Student: The target is a DUF2513 domain-containing protein from Neisseriales: MTRNETLIFRTLRLLQTMHIQYLDERKLFLALSRESGGEYSAADVHEHLVYMQQNGLLKPVRTADNHTAYALDWGGYDYLDAS

The starting binder is a nanobody: QVQLVETGGGLVQPGGSLRLSCTASGFAISDHYMNWVRQAPGKGLEWLSGINSNDDKIYYADSVKGRFTISRDNAKNTLYLQMNSLQPDDTAVYFCAKEPTTPTGDLYSSDDEVYWGQGTQVTVSS

In silico complex, binder last:
């Protein structure tokens, strides 16, 4: 995966600034698309969410409907503070 | 119950035009962010356009800007996508998508989901 730091920052900022506990991948894709004018493919968003989860920026949250959702982890807050 | 029904797809020649409709039931489209997305064969979802609730602010992906026009008729509870200058790589299943009115992360509320319909096939072929 080619790491896109802008996509990472926008995802983390979106979760922080919208005062959202967690958001599923489809909702994240639509929100990021609207913000960026469709710059990122769904595949790129998925790959970056997996990367961010694996690296402690996001944590997975179990949904009642068995969907994958993501919340900020401590690494995500640290990333935003260093930006 | 929330339903979205996309219609207006079909076979069209390159350079042609189509108008897609998305009729909603179970909610008022004027209260929600509404989107068009598509999925080409063997590819992931691609966001195309959105229209904001209440102020009608409109957004387009760069790939369709100038060719596609989103609009809605609140009285008919229907979202439209006018597609002009169609090319073979516009071939896809097209979906309209409803976002919740509040972009909350509360996953214990089934009413806060993104909904979309079955889609309508658009095929652009010479």
């Amino acid at each position: 995966m080619t790491r896109n730091e802008t996509l990472i920052f926008r995802t983390l900022r979106l979760l922080q600034t919208m005062h959202i506990q967690y958001l599923d991948e489809r909702k994240l894709f639509l929100a990021l698309s609207r913000e960026s004018g469709g710059e990122y493919s769904a595949a790129d968003v998925h790959e970056h969410l997996v990367y961010m989860q694996q690296n402690g920026l996001l944590k997975p949250v179990r949904t009642a409907d068995n969907h994958t959702a993501y919340a900020l982890d401590w690494g995500g807050y640290d990333y935003l503070d260093a930006s | 119950q929330v339903q979205l029904v996309e219609t207006g797809g079909g076979l069209v020649q390159p350079g042609g035009s189509l108008r897609l409709s998305c009729t909603a039931s179970g909610f008022a489209i004027s209260d929600h962010y509404m989107n068009w997305v598509r999925q080409a064969p063997g590819k992931g979802l691609e966001w195309l356009s959105g229209i904001n609730s209440n102020d009608d602010k409109i957004y387009y992906a760069d790939s369709v800007k100038g060719r596609f026009t989103i609009s809605r008729d609140n009285a008919k509870n229907t979202l439209y996508l006018q597609m002009n200058s169609l090319q073979p790589d516009d071939t896809a299943v097209y979906f309209c998508a409803k976002e919740p009115t509040t972009p909350t992360g509360d996953l214990y509320s089934s009413d806060d989901e993104v909904y979309w319909g079955q889609g309508t096939q658009v095929t652009v072929s010479s």

How does it sit on the target?

Tutor: Every structure and binding effect we discuss is computed rather than measured. Numbering runs sequentially along each chain, not by an antibody scheme.

The binder's Tyr33, Trp47 and Tyr59 gather around target Arg34, and its Glu99 forms a salt bridge with that arginine. Framework Trp47 also covers target Phe29, Ser33, Gly37 and Gly38, while framework Trp116 meets target Arg26. The CDR3 loop reaches target Met18, Tyr22, Lys27, Leu30 and Thr63, and places its Glu113 near the like-charged target Asp24 and Asp65.

Student: What does mutating the binder's Glu99 to Arg do to binding?

Tutor: Predicted binding strength decreases. Glu99 rests against target Leu30 and pairs with target Arg34, whereas the new arginine cannot be placed reliably. Reversing the charge probably turns attraction into repulsion.

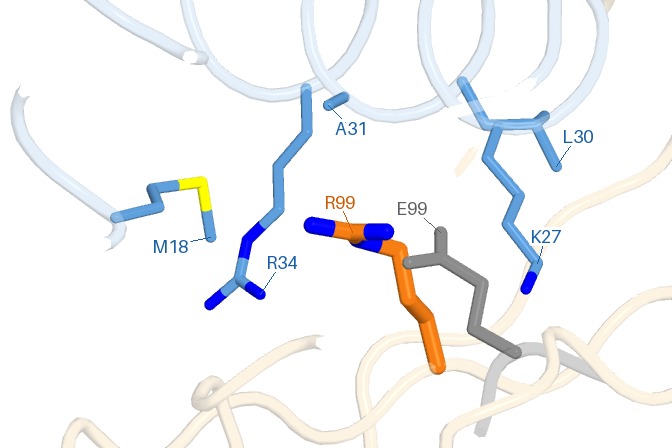
Glu99 to Arg, with the old side chain gray, the new one orange and target residues, including Leu30 and Arg34, blue. Throughout, dashed lines are the polar contacts of just the one model drawn; the text follows the consensus of the predictions, so the two can differ.

Student: Can the Tyr33 to Met variant out-bind the parent, meaning the best design so far?

Tutor: Yes, it is predicted to, and it becomes the parent. Both side chains at this CDR1 position lie against target Arg34, but the binder's Asn35 now gains a hydrogen bond to that arginine. Flexible methionine may leave room for this arrangement.

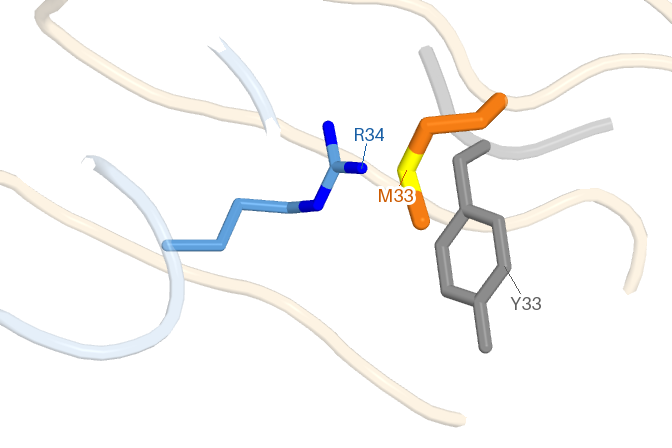
Tyr33 to Met beside target Arg34.

Student: If Asp106 were changed to Ile, would binding suffer?

Tutor: No, predicted binding holds steady, and the parent stays. Neither residue at this CDR3 position keeps a target contact. Binder Leu107 leaves target Thr63, and binder Asp112 loses its backbone hydrogen bond and salt bridge to target Lys27, without evident cost.

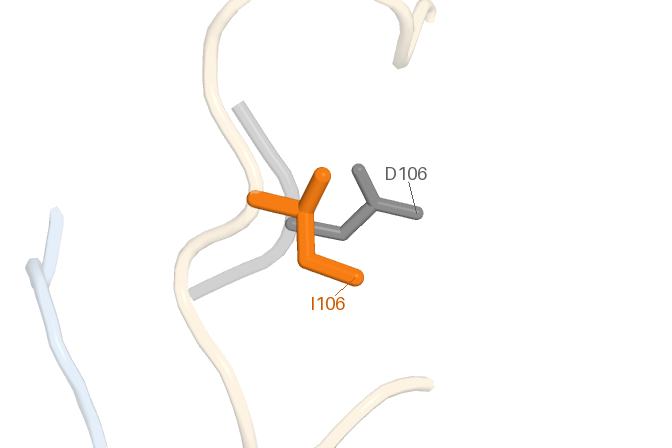
Asp106 to Ile, with no target residue near enough to draw.

Student: What is the impact of Ser110 to Pro?

Tutor: Computed binding strength increases, and the mutation is kept. Serine has no lasting contact, while proline lies against target Tyr22. The pose shifts: binder Glu113 gains a hydrogen bond to target His67, binder Leu107 leaves target Tyr22 and Thr63, and binder Asp112 loses its salt bridge to target Lys27. Proline often packs well against aromatic rings and may also stiffen CDR3.

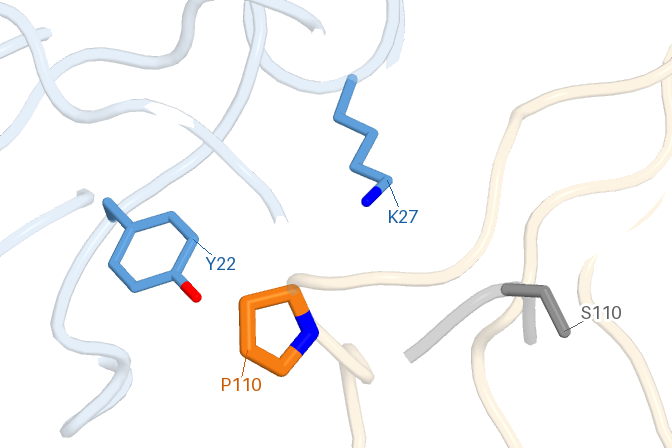
Ser110 to Pro near target Tyr22 and Lys27, with the old binder laid onto the new pose.

Student: Can Tyr108 to Phe beat this parent?

Tutor: No, it is predicted to fall short. In CDR3, Tyr108 covers target Met18, Leu23 and Lys27 and hydrogen-bonds to target Arg34. Phenylalanine instead meets target Ala64 in a shifted pose, although binder Leu107 regains target Tyr22 and the Asp112 salt bridge returns. The hydroxyl plausibly helps hold the ring in place.

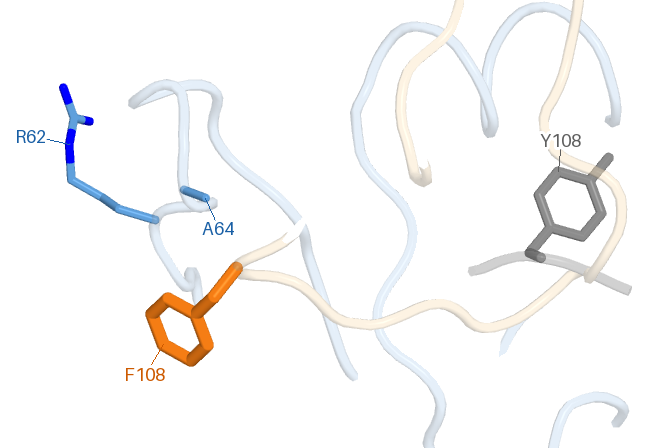
Tyr108 to Phe near target Arg62 and Ala64, with the old binder laid onto the new pose.

Student: Would binding suffer with Asp111 to Leu?

Tutor: Yes, it is expected to. This CDR3 aspartate touches target Ala64 and hydrogen-bonds to its backbone, which a leucine side chain cannot do. Leucine finds no stable partner, and the hydrogen bonds from binder Asn35 and Glu113 also disappear. A new backbone bond between binder Leu45 and target Ala42 apparently does not compensate.

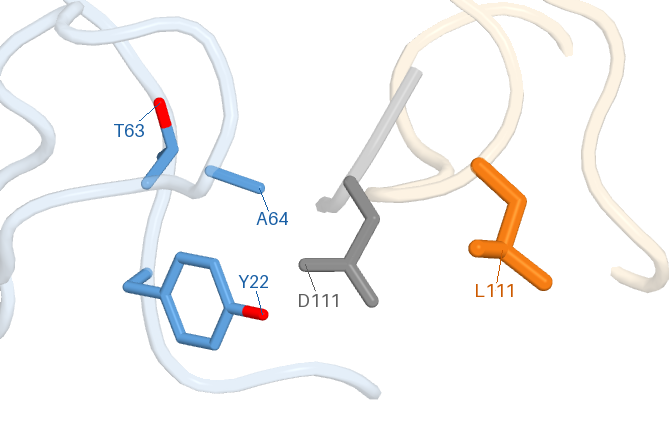
Asp111 to Leu near target Tyr22, Thr63 and Ala64.

Student: How does Asp112 to Gln affect binding?

Tutor: Predicted strength is about the same, so Asp112 stays. Glutamine keeps the backbone hydrogen bond to target Lys27 and adds one from its side chain. The pose shifts, bringing CDR3's Pro103 to target Met18, and its Gly105 and Leu107 to target Tyr22. Extra contacts need not mean a better design.

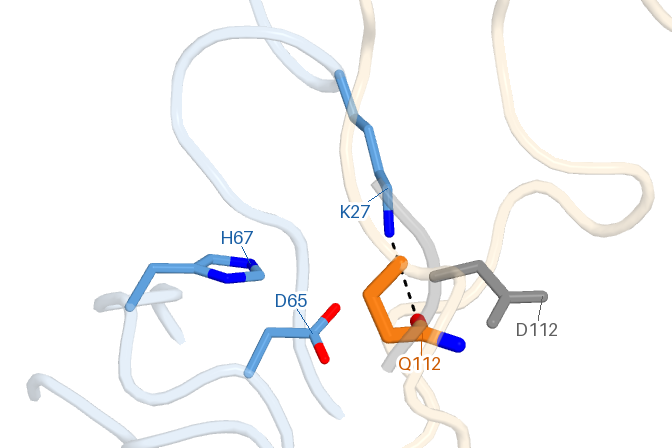
Asp112 to Gln near target Lys27, Asp65 and His67.

Student: Can a variant combining Ile29 to Phe, Leu107 to Tyr and Glu113 to Asp out-bind the parent?

Tutor: Yes, in the predictions it can, and all three carry forward. Binder position 29, in CDR1, has no steady contact either way. Leu107 touches only target Met18, whereas Tyr107 spans target Met18, Leu23 and Lys27 and hydrogen-bonds to that lysine's backbone. Asp113 lacks glutamate's bond to target His67 and sits near target Asp24 as well as Asp65. Binder Asn35 also loses its bond to target Arg34. The tyrosine looks like a plausible contributor, but no variant isolates it.

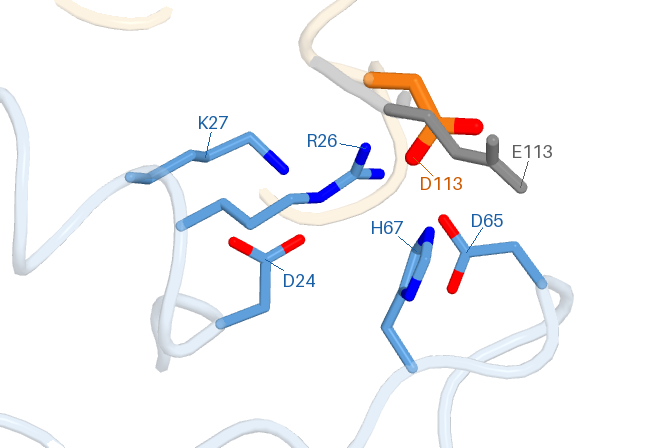
Glu113 to Asp near target Asp24, Asp65 and His67.

Student: If Asn54 to Ile, Asp56 to Gly and Thr102 to Asp were made together, would binding suffer?

Tutor: Yes, modelled binding weakens. The first two lie in CDR2 and the third in CDR3, and none holds the target before or after. Binder Pro110 loses target Ile20, while binder Leu45 gains a backbone bond to target Ala42. The effect seems indirect and cannot be assigned to one mutation.

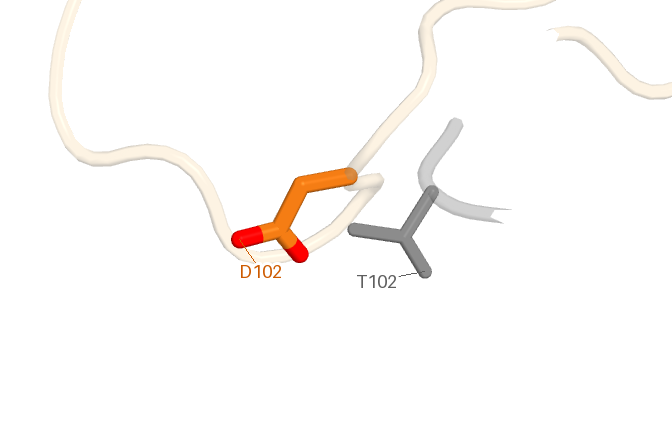
Thr102 to Asp, with the old binder laid onto the new pose and no target residue near enough to draw.

Student: What does Ser109 to Asp do?

Tutor: Predicted binding strength decreases. This CDR3 serine has no regular partner, and aspartate only grazes target Lys27, which binder Val114 now also contacts. These contacts do not explain the decline.

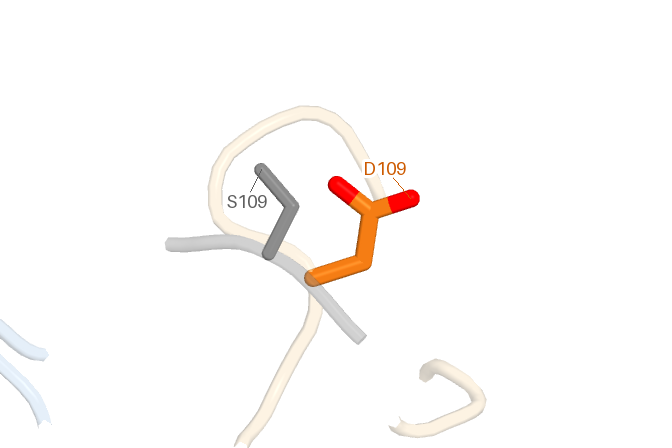
Ser109 to Asp, with no target residue within drawing range.

Student: Can Asp106 to Ile improve on the present parent?

Tutor: No, here it is predicted to fall short. Asp106 now brushes target Met18. Isoleucine loses that touch, and binder Pro110 comes off target Tyr22. The same mutation ties in the earlier parent, so its cost seems to depend on the surrounding loop.

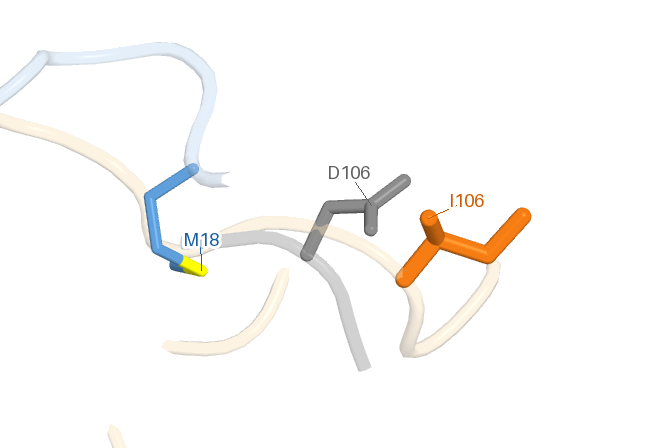
Asp106 to Ile near target Met18.

Student: Would Ser53 to Pro hurt binding?

Tutor: Yes, computed binding suffers. Neither residue engages the target steadily, so contacts offer no explanation. Proline might constrain the CDR2 backbone unfavorably.

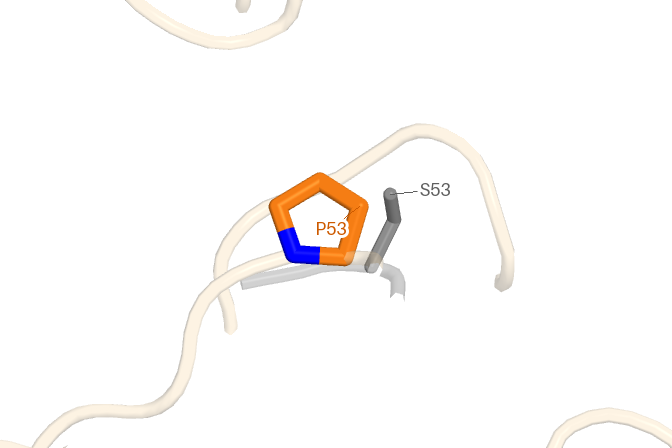
Ser53 to Pro, with no target residue close enough to show.

Student: What is the impact of Asn54 to Ile alone?

Tutor: Expected binding strength decreases. This CDR2 position still has no lasting contact, yet binder Pro110 loses target Ile20 and Tyr22. The mutation may therefore contribute to the earlier combined loss, though how it influences CDR3 is unclear.

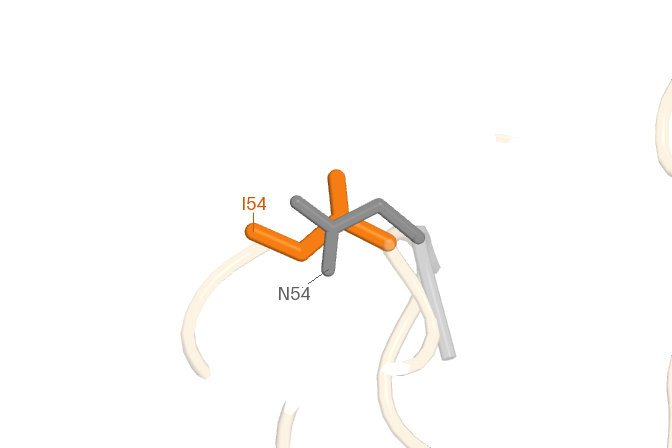
Asn54 to Ile, with no target residue near enough to draw.

Student: Can the Met33 to Ile variant out-bind the parent?

Tutor: No, it is predicted to fall far short. Both residues contact target Arg34. Binder Pro110 loses target Tyr22, and binder Val114 trades packing against target Arg26 for Lys27. Binder Glu99 adds packing against target Arg34, and binder Tyr108 bonds to the target Lys27 backbone, without rescuing the variant. Since methionine also beats tyrosine, this site may prefer a slender, flexible chain to a branch or ring.

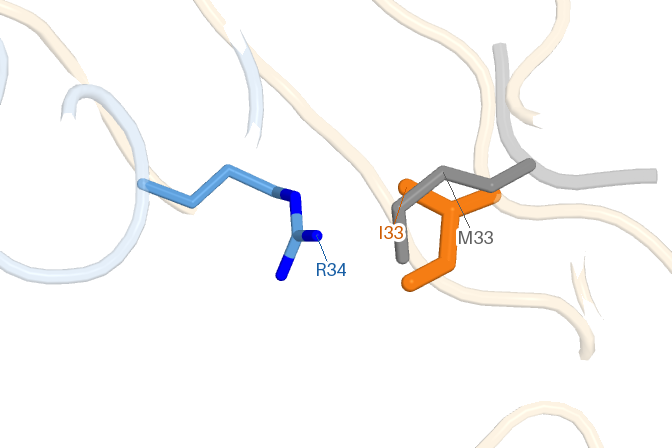
Met33 to Ile beside target Arg34.

Student: If Pro100 were changed to Asp, would binding suffer?

Tutor: Yes, the prediction is weaker binding. Aspartate keeps proline's contact with target Lys27 and adds a salt bridge. Binder Asn35, Leu45 and Ser109 gain contacts too, but binder Pro110 leaves target Ile20 and binder Trp116 leaves target Arg26. Proline's shaping of CDR3 may matter more than the added charge pair.

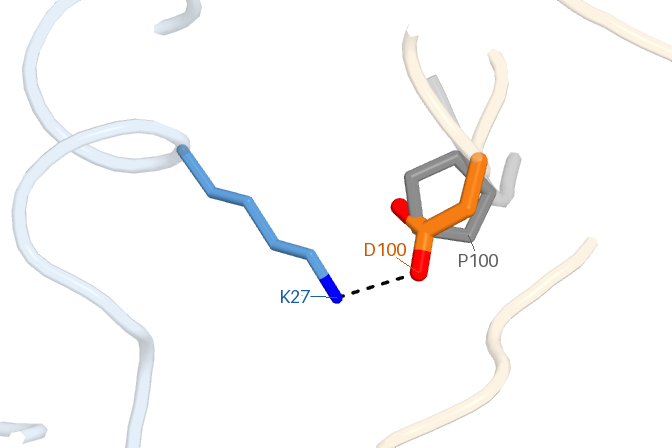
Pro100 to Asp beside target Lys27.

Student: How does Asp106 to Val affect binding?

Tutor: Predicted strength drops sharply. A faint contact with target Met18 gives way to one with target Ile20. Binder Pro110 loses target Ile20 and Tyr22, and binder Asp112 loses its backbone bond to target Lys27. As with isoleucine, a branched, nonpolar residue seems to disturb this parent's loop.

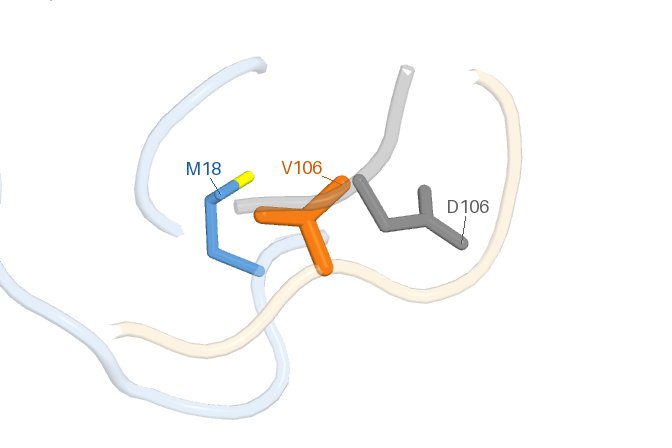
Asp106 to Val near target Met18.

Student: Can Ala28 to Thr, Thr101 to Val and Thr102 to Asp together beat the parent?

Tutor: No, the variant's modelled binding falls short. None of these CDR1 and CDR3 positions holds the target before or after. The pose shifts and binder Pro110 leaves target Ile20 and Tyr22, while binder Asn35, Leu45 and Val114 gain contacts. The individual effects cannot be separated.

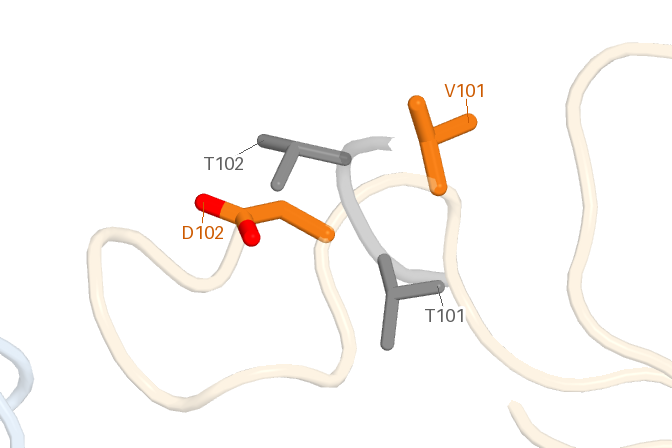
Thr102 to Asp and Thr101 to Val, with no target residue close enough to show.

Student: Which design is best overall?

Tutor: The one carrying Ile29 to Phe, Tyr33 to Met, Leu107 to Tyr, Ser110 to Pro and Glu113 to Asp. It is predicted to bind far better than the start, with a confidently modelled interface: QVQLVETGGGLVQPGGSLRLSCTASGFAFSDHMMNWVRQAPGKGLEWLSGINSNDDKIYYADSVKGRFTISRDNAKNTLYLQMNSLQPDDTAVYFCAKEPTTPTGDYYSPDDDVYWGQGTQVTVSS

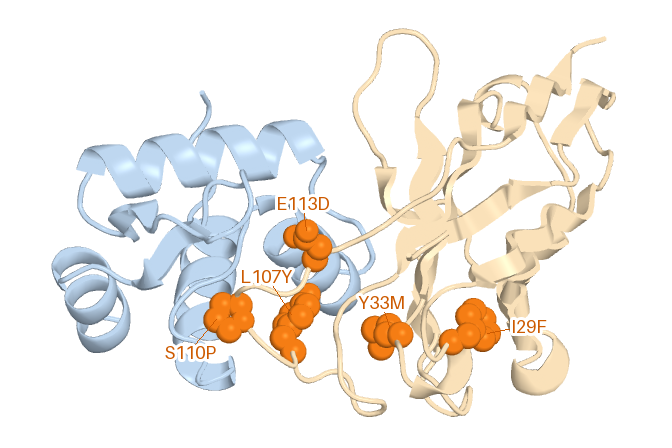
The final complex, with the target pale blue, the binder pale orange and side chains that differ from the start as orange spheres.

Student: So what does this target want from a binder?

Tutor: The predictions favor surrounding target Arg34 with flexible Met33, aromatic Trp47 and Tyr59, and acidic Glu99. They favor a tyrosine over target Met18, Leu23 and Lys27, supplied here by Tyr107, and Pro110 against target Ile20 and Tyr22. Binder Asp111 provides a polar partner, now for target Tyr22. The CDR3 backbone hydrogen-bonds to target Lys27, while the binder's nonpolar Val114 and Trp116 cover target Arg26.

On the binder, they disfavor a positive charge at 99, isoleucine at 33 or 54, proline at 53, phenylalanine at 108, leucine at 111 and, in the final loop, branched nonpolar residues at 106. They also disfavor aspartate at 100 or 109, even with target Lys27 within reach.